User: What surface does this 65-residue minibinder cover on the glucosaminidase domain-containing protein from Dielma fastidiosa?

Target: MTNSGVDAPVDQVITPYDKIECFIVEKGLSLSIPNFYILALDYEIDPAFALATWILETGWGKDEGWQTRNNPGGIKCGETYCAFASKDEGLAMMFYTLHQYTHGLISWIGTKTTISEIRNTWNPASDDSTQIYQLMKEIIKS

Starting binder: MTDEEAARRAVMERRARRRGISVEDYETVTGVVADYAAAGTATPEEVDELFLRLIDRVRRMRARR

Co-folded model of the target and the binder:
């Protein structure tokens, strides 16, 4: 059975390192390439899904949330967005949130493992799962 | 494919088989670890520990369904 489109799982596929590296270099993204990939594997998330999420949440690395708050996950601290001490810390928090979804570590959310399940949990106001999937396809093609 | 490329591939396939993962995953782990090692001040022991940790992560991810 194929897991096509937005029903594809994000925790069972590992996009090769050379694809992730080539895409980040080609687009000039403000990420530490080996560190980003290592975090993805440490939290057991497909690096292509994580990169697409980072792209959408940070506006290709241009948004203030990434540039000054180091908060690519859009994580809230009370009524305001968190500011993390470093970009690596903020990335780790983004990956930890994804990991919590895939492992069911937030009891009232449950286990979420597909693109659509995660994006609709992450951003319930607007279904961006197709946009994430299209970004992933571009990353994998590189 | 040149004879040299085929020989490198065969080595990688044997190494991947010893670790119980695909050659593609083995190439991925070696590539990221090499870049990490080149960029930092990590000791050879720290680099080896990272390599083994990432192999384990790959195995776990591939085992999920």
């Amino acid at each position: 059975m194929t897991n096509s489109g937005v029903d594809a799982p994000v925790d069972q596929v590992i996009t090769p390192y050379d694809k992730i590296e080539c895409f980040i270099v080609e687009k000039g993204l403000s990420l530490s390439i080996p560190n980003f990939y290592i975090l993805a594997l440490d939290y057991e998330i497909d690096p292509a899904f994580a990169l697409a999420t980072w792209i959408l949440e940070t506006g290709w690395g241009k948004d203030e949330g990434w540039q000054t708050r180091n908060n690519p996950g859009g994580i809230k601290c009370g009524e305001t967005y968190c500011a993390f001490a470093s970009k690596d810390e903020g990335l780790a928090m983004m990956f930890y949130t994804l990991h919590q979804y895939t492992h069911g570590l937030i009891s009232w959310i449950g286990t979420k493992t597909t693109i659509s399940e995660i994006r609709n949990t992450w951003n319930p106001a607007s279904d961006d799962s197709t946009q994430i999937y299209q970004l992933m396809k571009e990353i994998i093609k590189s | 494919m040149t004879d040299e490329e085929a020989a490198r591939r065969a080595v990688m396939e044997r190494r991947a088989r010893r670790r119980g993962i695909s050659v593609e995953d083995y190439e991925t782990v070696t590539g990221v670890v090499a870049d990490y090692a080149a960029a930092g001040t990590a000791t050879p022991e720290e680099v080896d520990e990272l390599f083994l940790r990432l192999i384990d992560r790959v195995r776990r991810m591939r085992a999920r369904r």

Model: Its second and third helices cover a hydrophobic patch formed by the target's Ile14, Tyr17, Pro34, Tyr37, Ile38 and Leu41, bordered by acidic Asp11, Asp42 and Glu44. All structures and binding outcomes here are computed predictions, not measurements.

User: The starting binder is our first baseline. Substituted residues are always the binder's, and their partners the target's. Thr28 hydrogen-bonds to Tyr17's backbone, and Arg65 grazes Gln12. With leucine in place of Thr28 and asparagine in place of Arg65, does binding go down?

Model: Yes, predicted binding drops. Leu28 contacts Ile14 and Tyr37, but its side chain cannot hydrogen-bond, a plausible cost. Asn65 still only grazes Gln12.

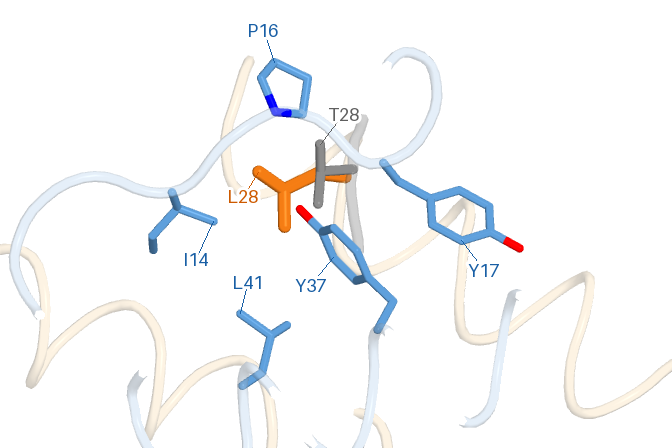
Leucine (orange) in place of Thr28 (gray), with target Ile14, Tyr17 and Tyr37 in blue. The close-ups each come from a single predicted structure, whose polar contacts are dashed; a bond that most other predictions lack is treated as absent in the text.

User: Glu24 touches Pro16, while Arg57 touches Leu41 and salt-bridges Asp42. Do methionine in place of Glu24 and isoleucine in place of Arg57 impair binding?

Model: No, predicted binding is intact, and the baseline stays. The Pro16 and Leu41 contacts survive, suggesting that this salt bridge is dispensable.

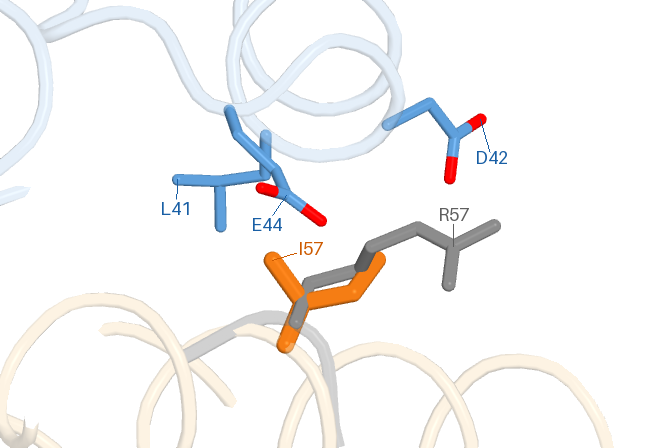
Isoleucine in place of Arg57, near target Leu41, Asp42 and Glu44.

User: Glu24 meets Pro16, Tyr36 meets Ile38, and Arg60 pairs with Glu44. True or false: phenylalanine in place of Glu24, aspartate in place of Tyr36 and isoleucine in place of Arg60 strengthen binding.

Model: False; modelled binding weakens. Phe24 retains Pro16, but Asp36 puts charge against hydrophobic Ile38 and Ile60 forfeits the salt bridge. Either could hurt.

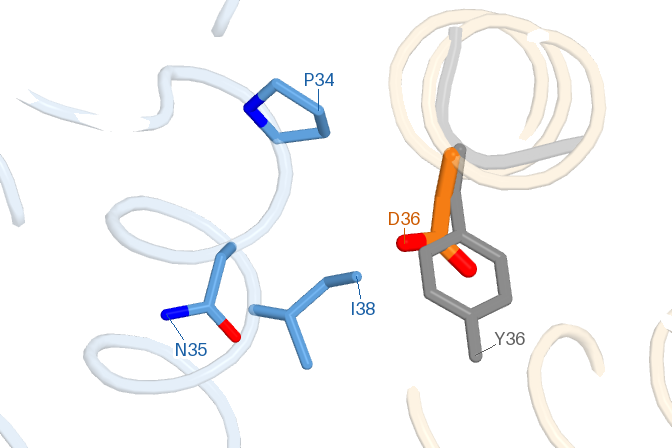
Aspartate in place of Tyr36, near target Pro34 and Ile38.

User: Arg53 pairs with Asp42, and Met61 nestles among Asp11, Ile14, Glu44 and Ile45. How would you classify tyrosine in place of Arg53 with arginine in place of Met61?

Model: Strongly affinity-reducing, by prediction. No reliable bound arrangement emerges, so lost charge pairing and hydrophobic packing are only suspects.

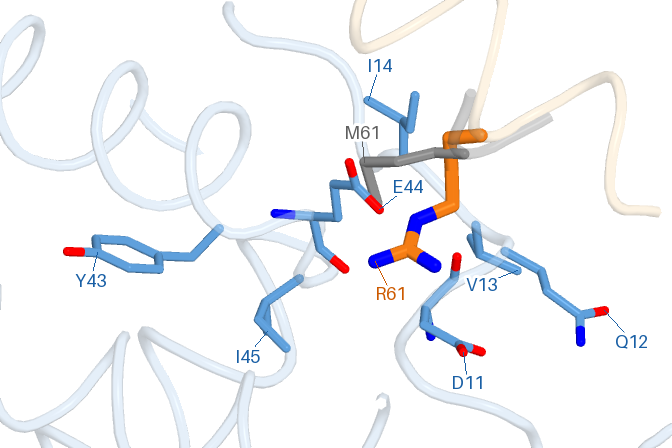
Arginine in place of Met61, overlaid on the earlier pose near target Ile14 and Ile45.

User: Thr28 holds Tyr17, Met61 touches Ile14 and Ile45, and Asp48 has no stable partner. Is a design with serine in place of Thr28, arginine in place of Asp48 and arginine in place of Met61 an upgrade or a downgrade?

Model: A predicted downgrade. The binder sits differently, with Arg48 against Ile14 and both Ser28 and Arg61 disengaged. Losing methionine may remove an anchor.

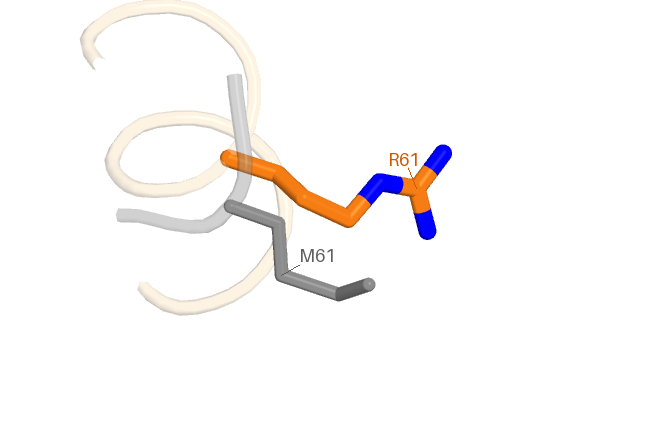
Arginine in place of Met61, with the old binder overlaid on the new pose.

User: Val32 sits among Tyr17, Pro34, Tyr37 and Ile38, and Arg57 meets Leu41 and Asp42. If I introduce tryptophan in place of Val32 and asparagine in place of Arg57, does binding fall?

Model: Yes, predicted binding falls sharply, leaving no trustworthy pose. Tryptophan may be too large for valine's niche.

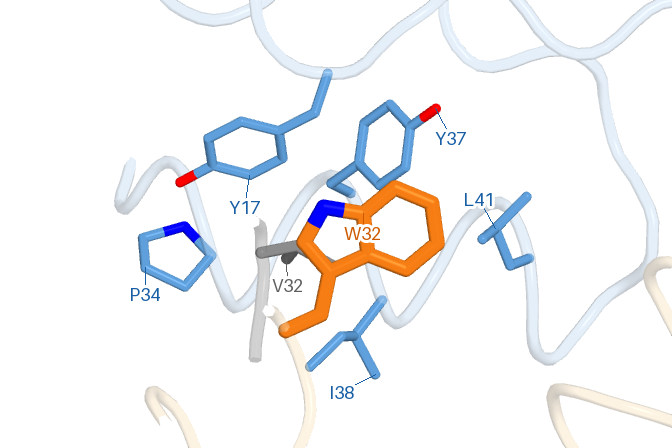
Tryptophan in place of Val32, near target Tyr17, Pro34, Tyr37 and Ile38.

User: Asp35 hydrogen-bonds to Tyr17, Arg57 pairs with Asp42, and Arg64 engages Asp11 and His103. Do methionine in place of Asp35, lysine in place of Arg57 and leucine in place of Arg64 impair binding?

Model: Yes, severely, in the prediction. Lys57 pairs with Glu44, but Leu64 keeps only Gln12, and binder positions 35 and 28 both lose hydrogen bonds to Tyr17. Those polar losses probably matter.

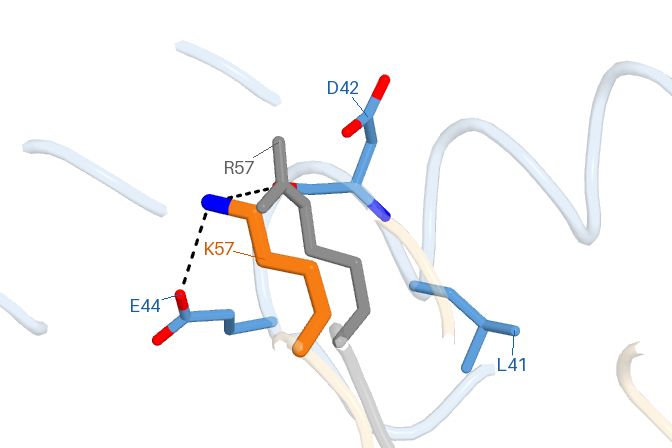
Lysine in place of Arg57, near target Leu41, Asp42 and Glu44.

User: Asp35 also lies near the target's like-charged Glu21, while Arg65 skims Gln12. True or false: histidine in place of Asp35 and tyrosine in place of Arg65 strengthen binding.

Model: False; computed binding is far weaker. Tyr65 rests on Gln12 and His35 on Tyr17 and Pro34, but both Tyr17 hydrogen bonds vanish, apparently outweighing any relief from repulsion.

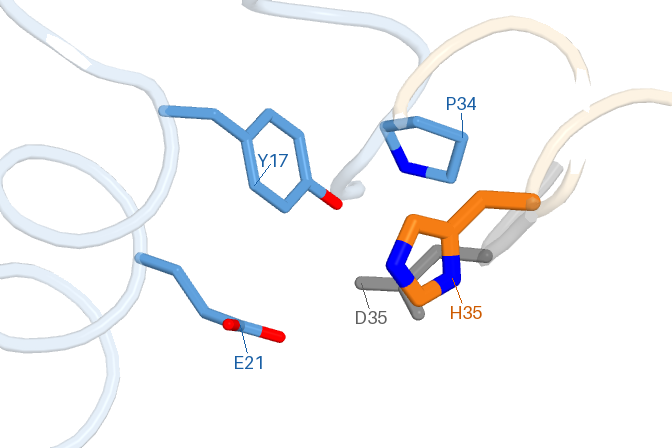
Histidine in place of Asp35, near target Tyr17, Glu21 and Pro34.

User: Val32 occupies the hydrophobic patch, Arg53 pairs with Asp42, and Arg62 touches Ile14. Classify aspartate in place of Val32, tyrosine in place of Arg53 and phenylalanine in place of Arg62.

Model: Together they are predicted to reduce affinity greatly. The binder's placement is uncertain, though burying aspartate's charge is a likely penalty.

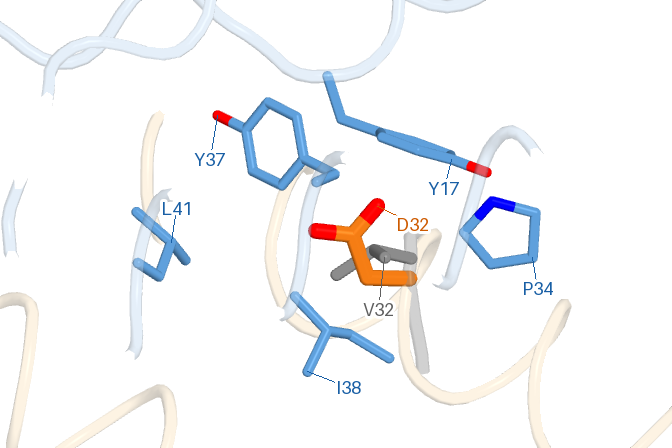
Aspartate in place of Val32, overlaid on the earlier pose near target Tyr17 and Ile38.

User: Thr28 contacts Tyr17 and Tyr37, Arg53 contacts Asp42, and Val58 contacts Ile14. Upgrade or downgrade: tryptophan in place of Thr28, serine in place of Arg53 and leucine in place of Val58?

Model: A large predicted downgrade, with no dependable structure. Crowding at position 28 or the missing salt bridge could contribute.

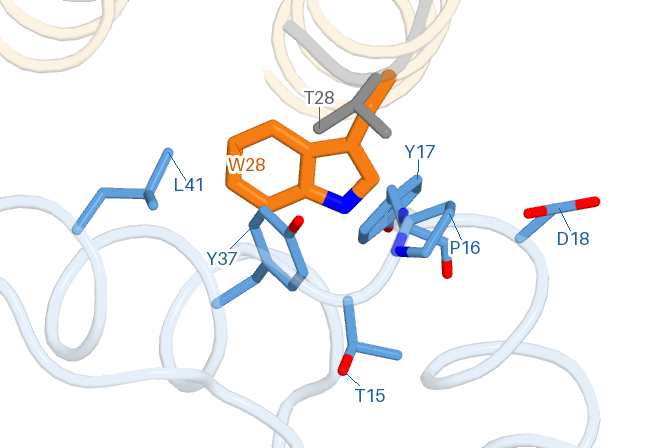
Tryptophan in place of Thr28, overlaid on the earlier pose near target Tyr17 and Tyr37.

User: Tyr36 lies against Ile38, Arg57 against Leu41 and Asp42, and Arg62 against Ile14. With methionine in place of Tyr36, tyrosine in place of Arg57 and tryptophan in place of Arg62, does binding go down?

Model: Yes, expected binding drops steeply. The new aromatic rings may fit poorly, but there is no credible pose to show why.

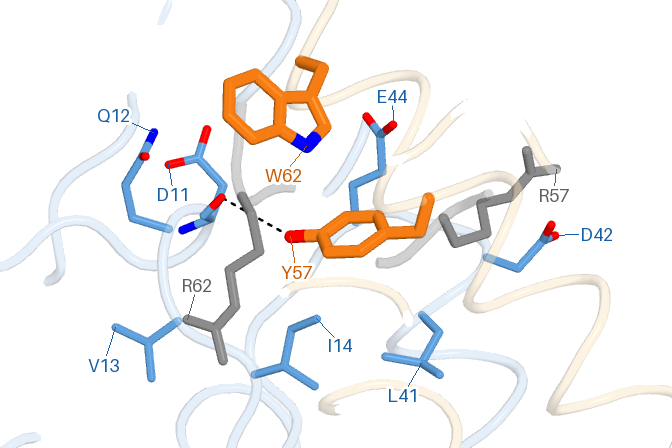
Tyrosine in place of Arg57 and tryptophan in place of Arg62, near target Ile14, Leu41 and Asp42.

User: Asp35 bonds to Tyr17, and Arg60 pairs with Glu44. Do isoleucine in place of Asp35 and tyrosine in place of Arg60 impair binding?

Model: Yes, modelled binding suffers badly. Tyr60 trades the salt bridge for a hydrogen bond to His103. Ile35 still packs, but both Tyr17 hydrogen bonds disappear again, suggesting that packing cannot replace them.

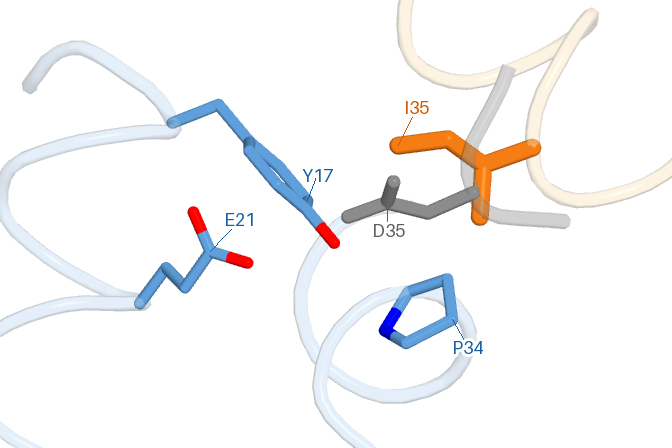
Isoleucine in place of Asp35, near target Tyr17, Glu21 and Pro34.

User: Gly31 hardly reaches Tyr17, and Arg57 pairs with Asp42. True or false: asparagine in place of Gly31 and lysine in place of Arg57 strengthen binding.

Model: True, predicted binding improves, and this design becomes the baseline. Asn31 rests against Tyr17, while Lys57 salt-bridges Glu44 and keeps the hydrogen bond to Asp42's backbone. Fuller coverage of Tyr17 may help, though neither substitution is tested alone.

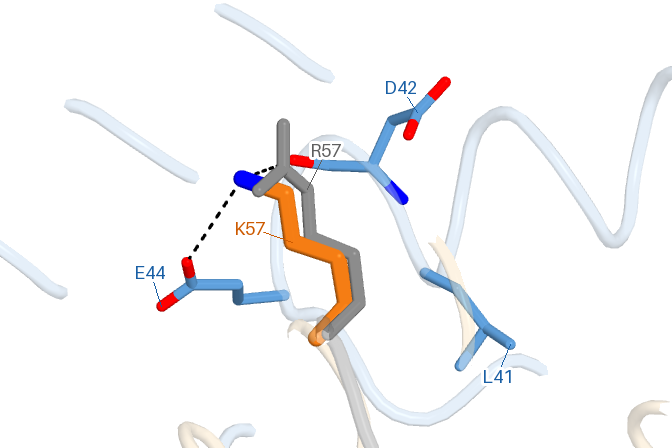
Lysine in place of Arg57, beside target Leu41, Asp42 and Glu44.

User: Thr28 bonds to Tyr17, Ala39 has no lasting contact, and Arg65 brushes Gln12. Classify serine in place of Thr28, methionine in place of Ala39 and glutamine in place of Arg65.

Model: Affinity-enhancing, as modelled, so all three join the baseline. Ser28 preserves the Tyr17 bond, Met39 grazes Pro34 and Asn35, and Gln65 hydrogen-bonds to Gln12's backbone. That added bond may help, although neighbouring contacts also rearrange.

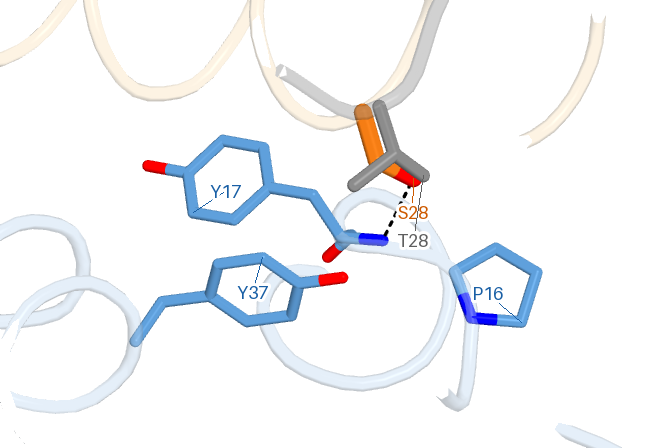
Serine in place of Thr28, near target Pro16, Tyr17 and Tyr37.

User: Glu13 has no regular partner, while Val32 touches Tyr17, Pro34, Tyr37 and Ile38. Upgrade or downgrade: arginine in place of Glu13 and alanine in place of Val32?

Model: Neither; it is a predicted sideways move, and the baseline stands. Arg13 stays unengaged, and Ala32 keeps Tyr17 and Tyr37, which seems sufficient.

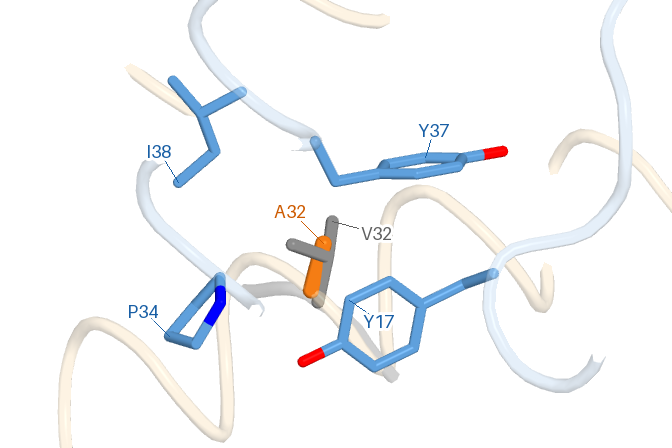
Alanine in place of Val32, near target Tyr17, Pro34, Tyr37 and Ile38.

User: Glu24 touches Pro16, and Arg62 touches Ile14. If I introduce tyrosine in place of Glu24 and histidine in place of Arg62, does binding drop?

Model: No, predicted binding holds steady, and neither is kept. Tyr24 disengages and His62 merely brushes Gln12, so the old contacts look peripheral.

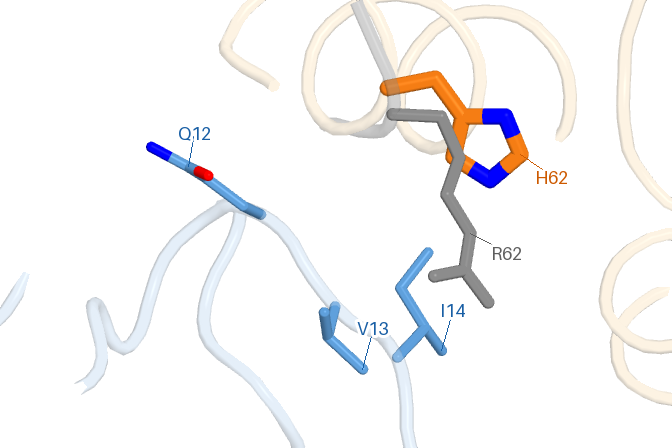
Histidine in place of Arg62, near target Gln12, Val13 and Ile14.

User: Arg15 lacks a stable contact, Glu24 meets Pro16, and Val32 fills its niche. Do asparagine in place of Arg15, arginine in place of Glu24 and alanine in place of Val32 impair binding?

Model: No, computed binding is about the same, so the baseline remains. Asn15 stays unengaged, Arg24 meets Pro16, and Ala32 retains both target tyrosines, again suggesting that a smaller side chain suffices.

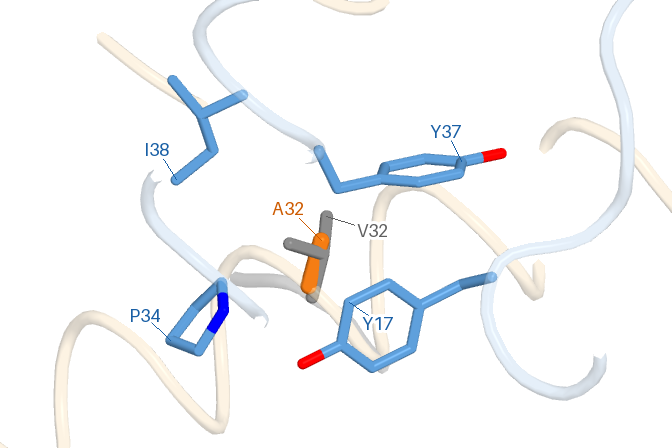
Alanine in place of Val32, beside target Tyr17 and Tyr37.

User: Which design is best overall?

Model: The best predicted binder carries Ser28, Asn31, Met39, Lys57 and Gln65: MTDEEAARRAVMERRARRRGISVEDYESVTNVVADYAAMGTATPEEVDELFLRLIDKVRRMRARQ

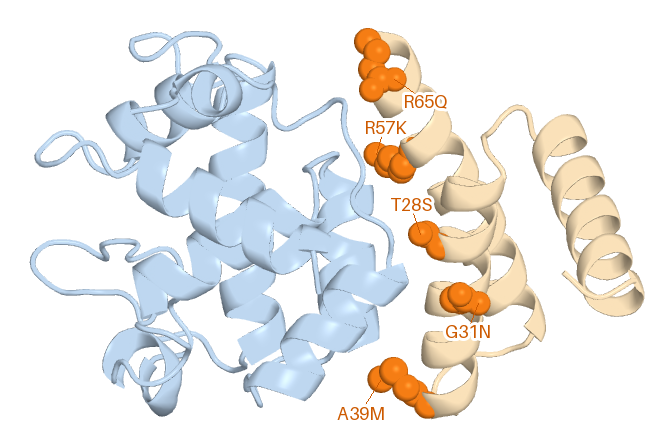
The final complex, with the target pale blue, the binder pale orange and substituted side chains as orange spheres.

User: What does this target want from a binder?

Model: Substitutions come in groups, so individual roles are inferred. On helix 2, the predictions favor surrounding the target's Tyr17 with serine or threonine at 28, asparagine at 31, a small hydrophobic residue at 32 and hydrogen-bonding aspartate at 35.

On helix 3, they favor methionine at 61 against the target's Ile14 and Ile45, and positive charges at 53 and 60 facing Asp42 and Glu44. Lysine suits 57, although isoleucine is tolerated, and glutamine at 65 reaches the target's backbone. Position 24 is permissive.

They argue against bulk at 28 or 32, negative charge at 32 or 36, arginine at 61, and giving up the binder's Asp35 or Arg53.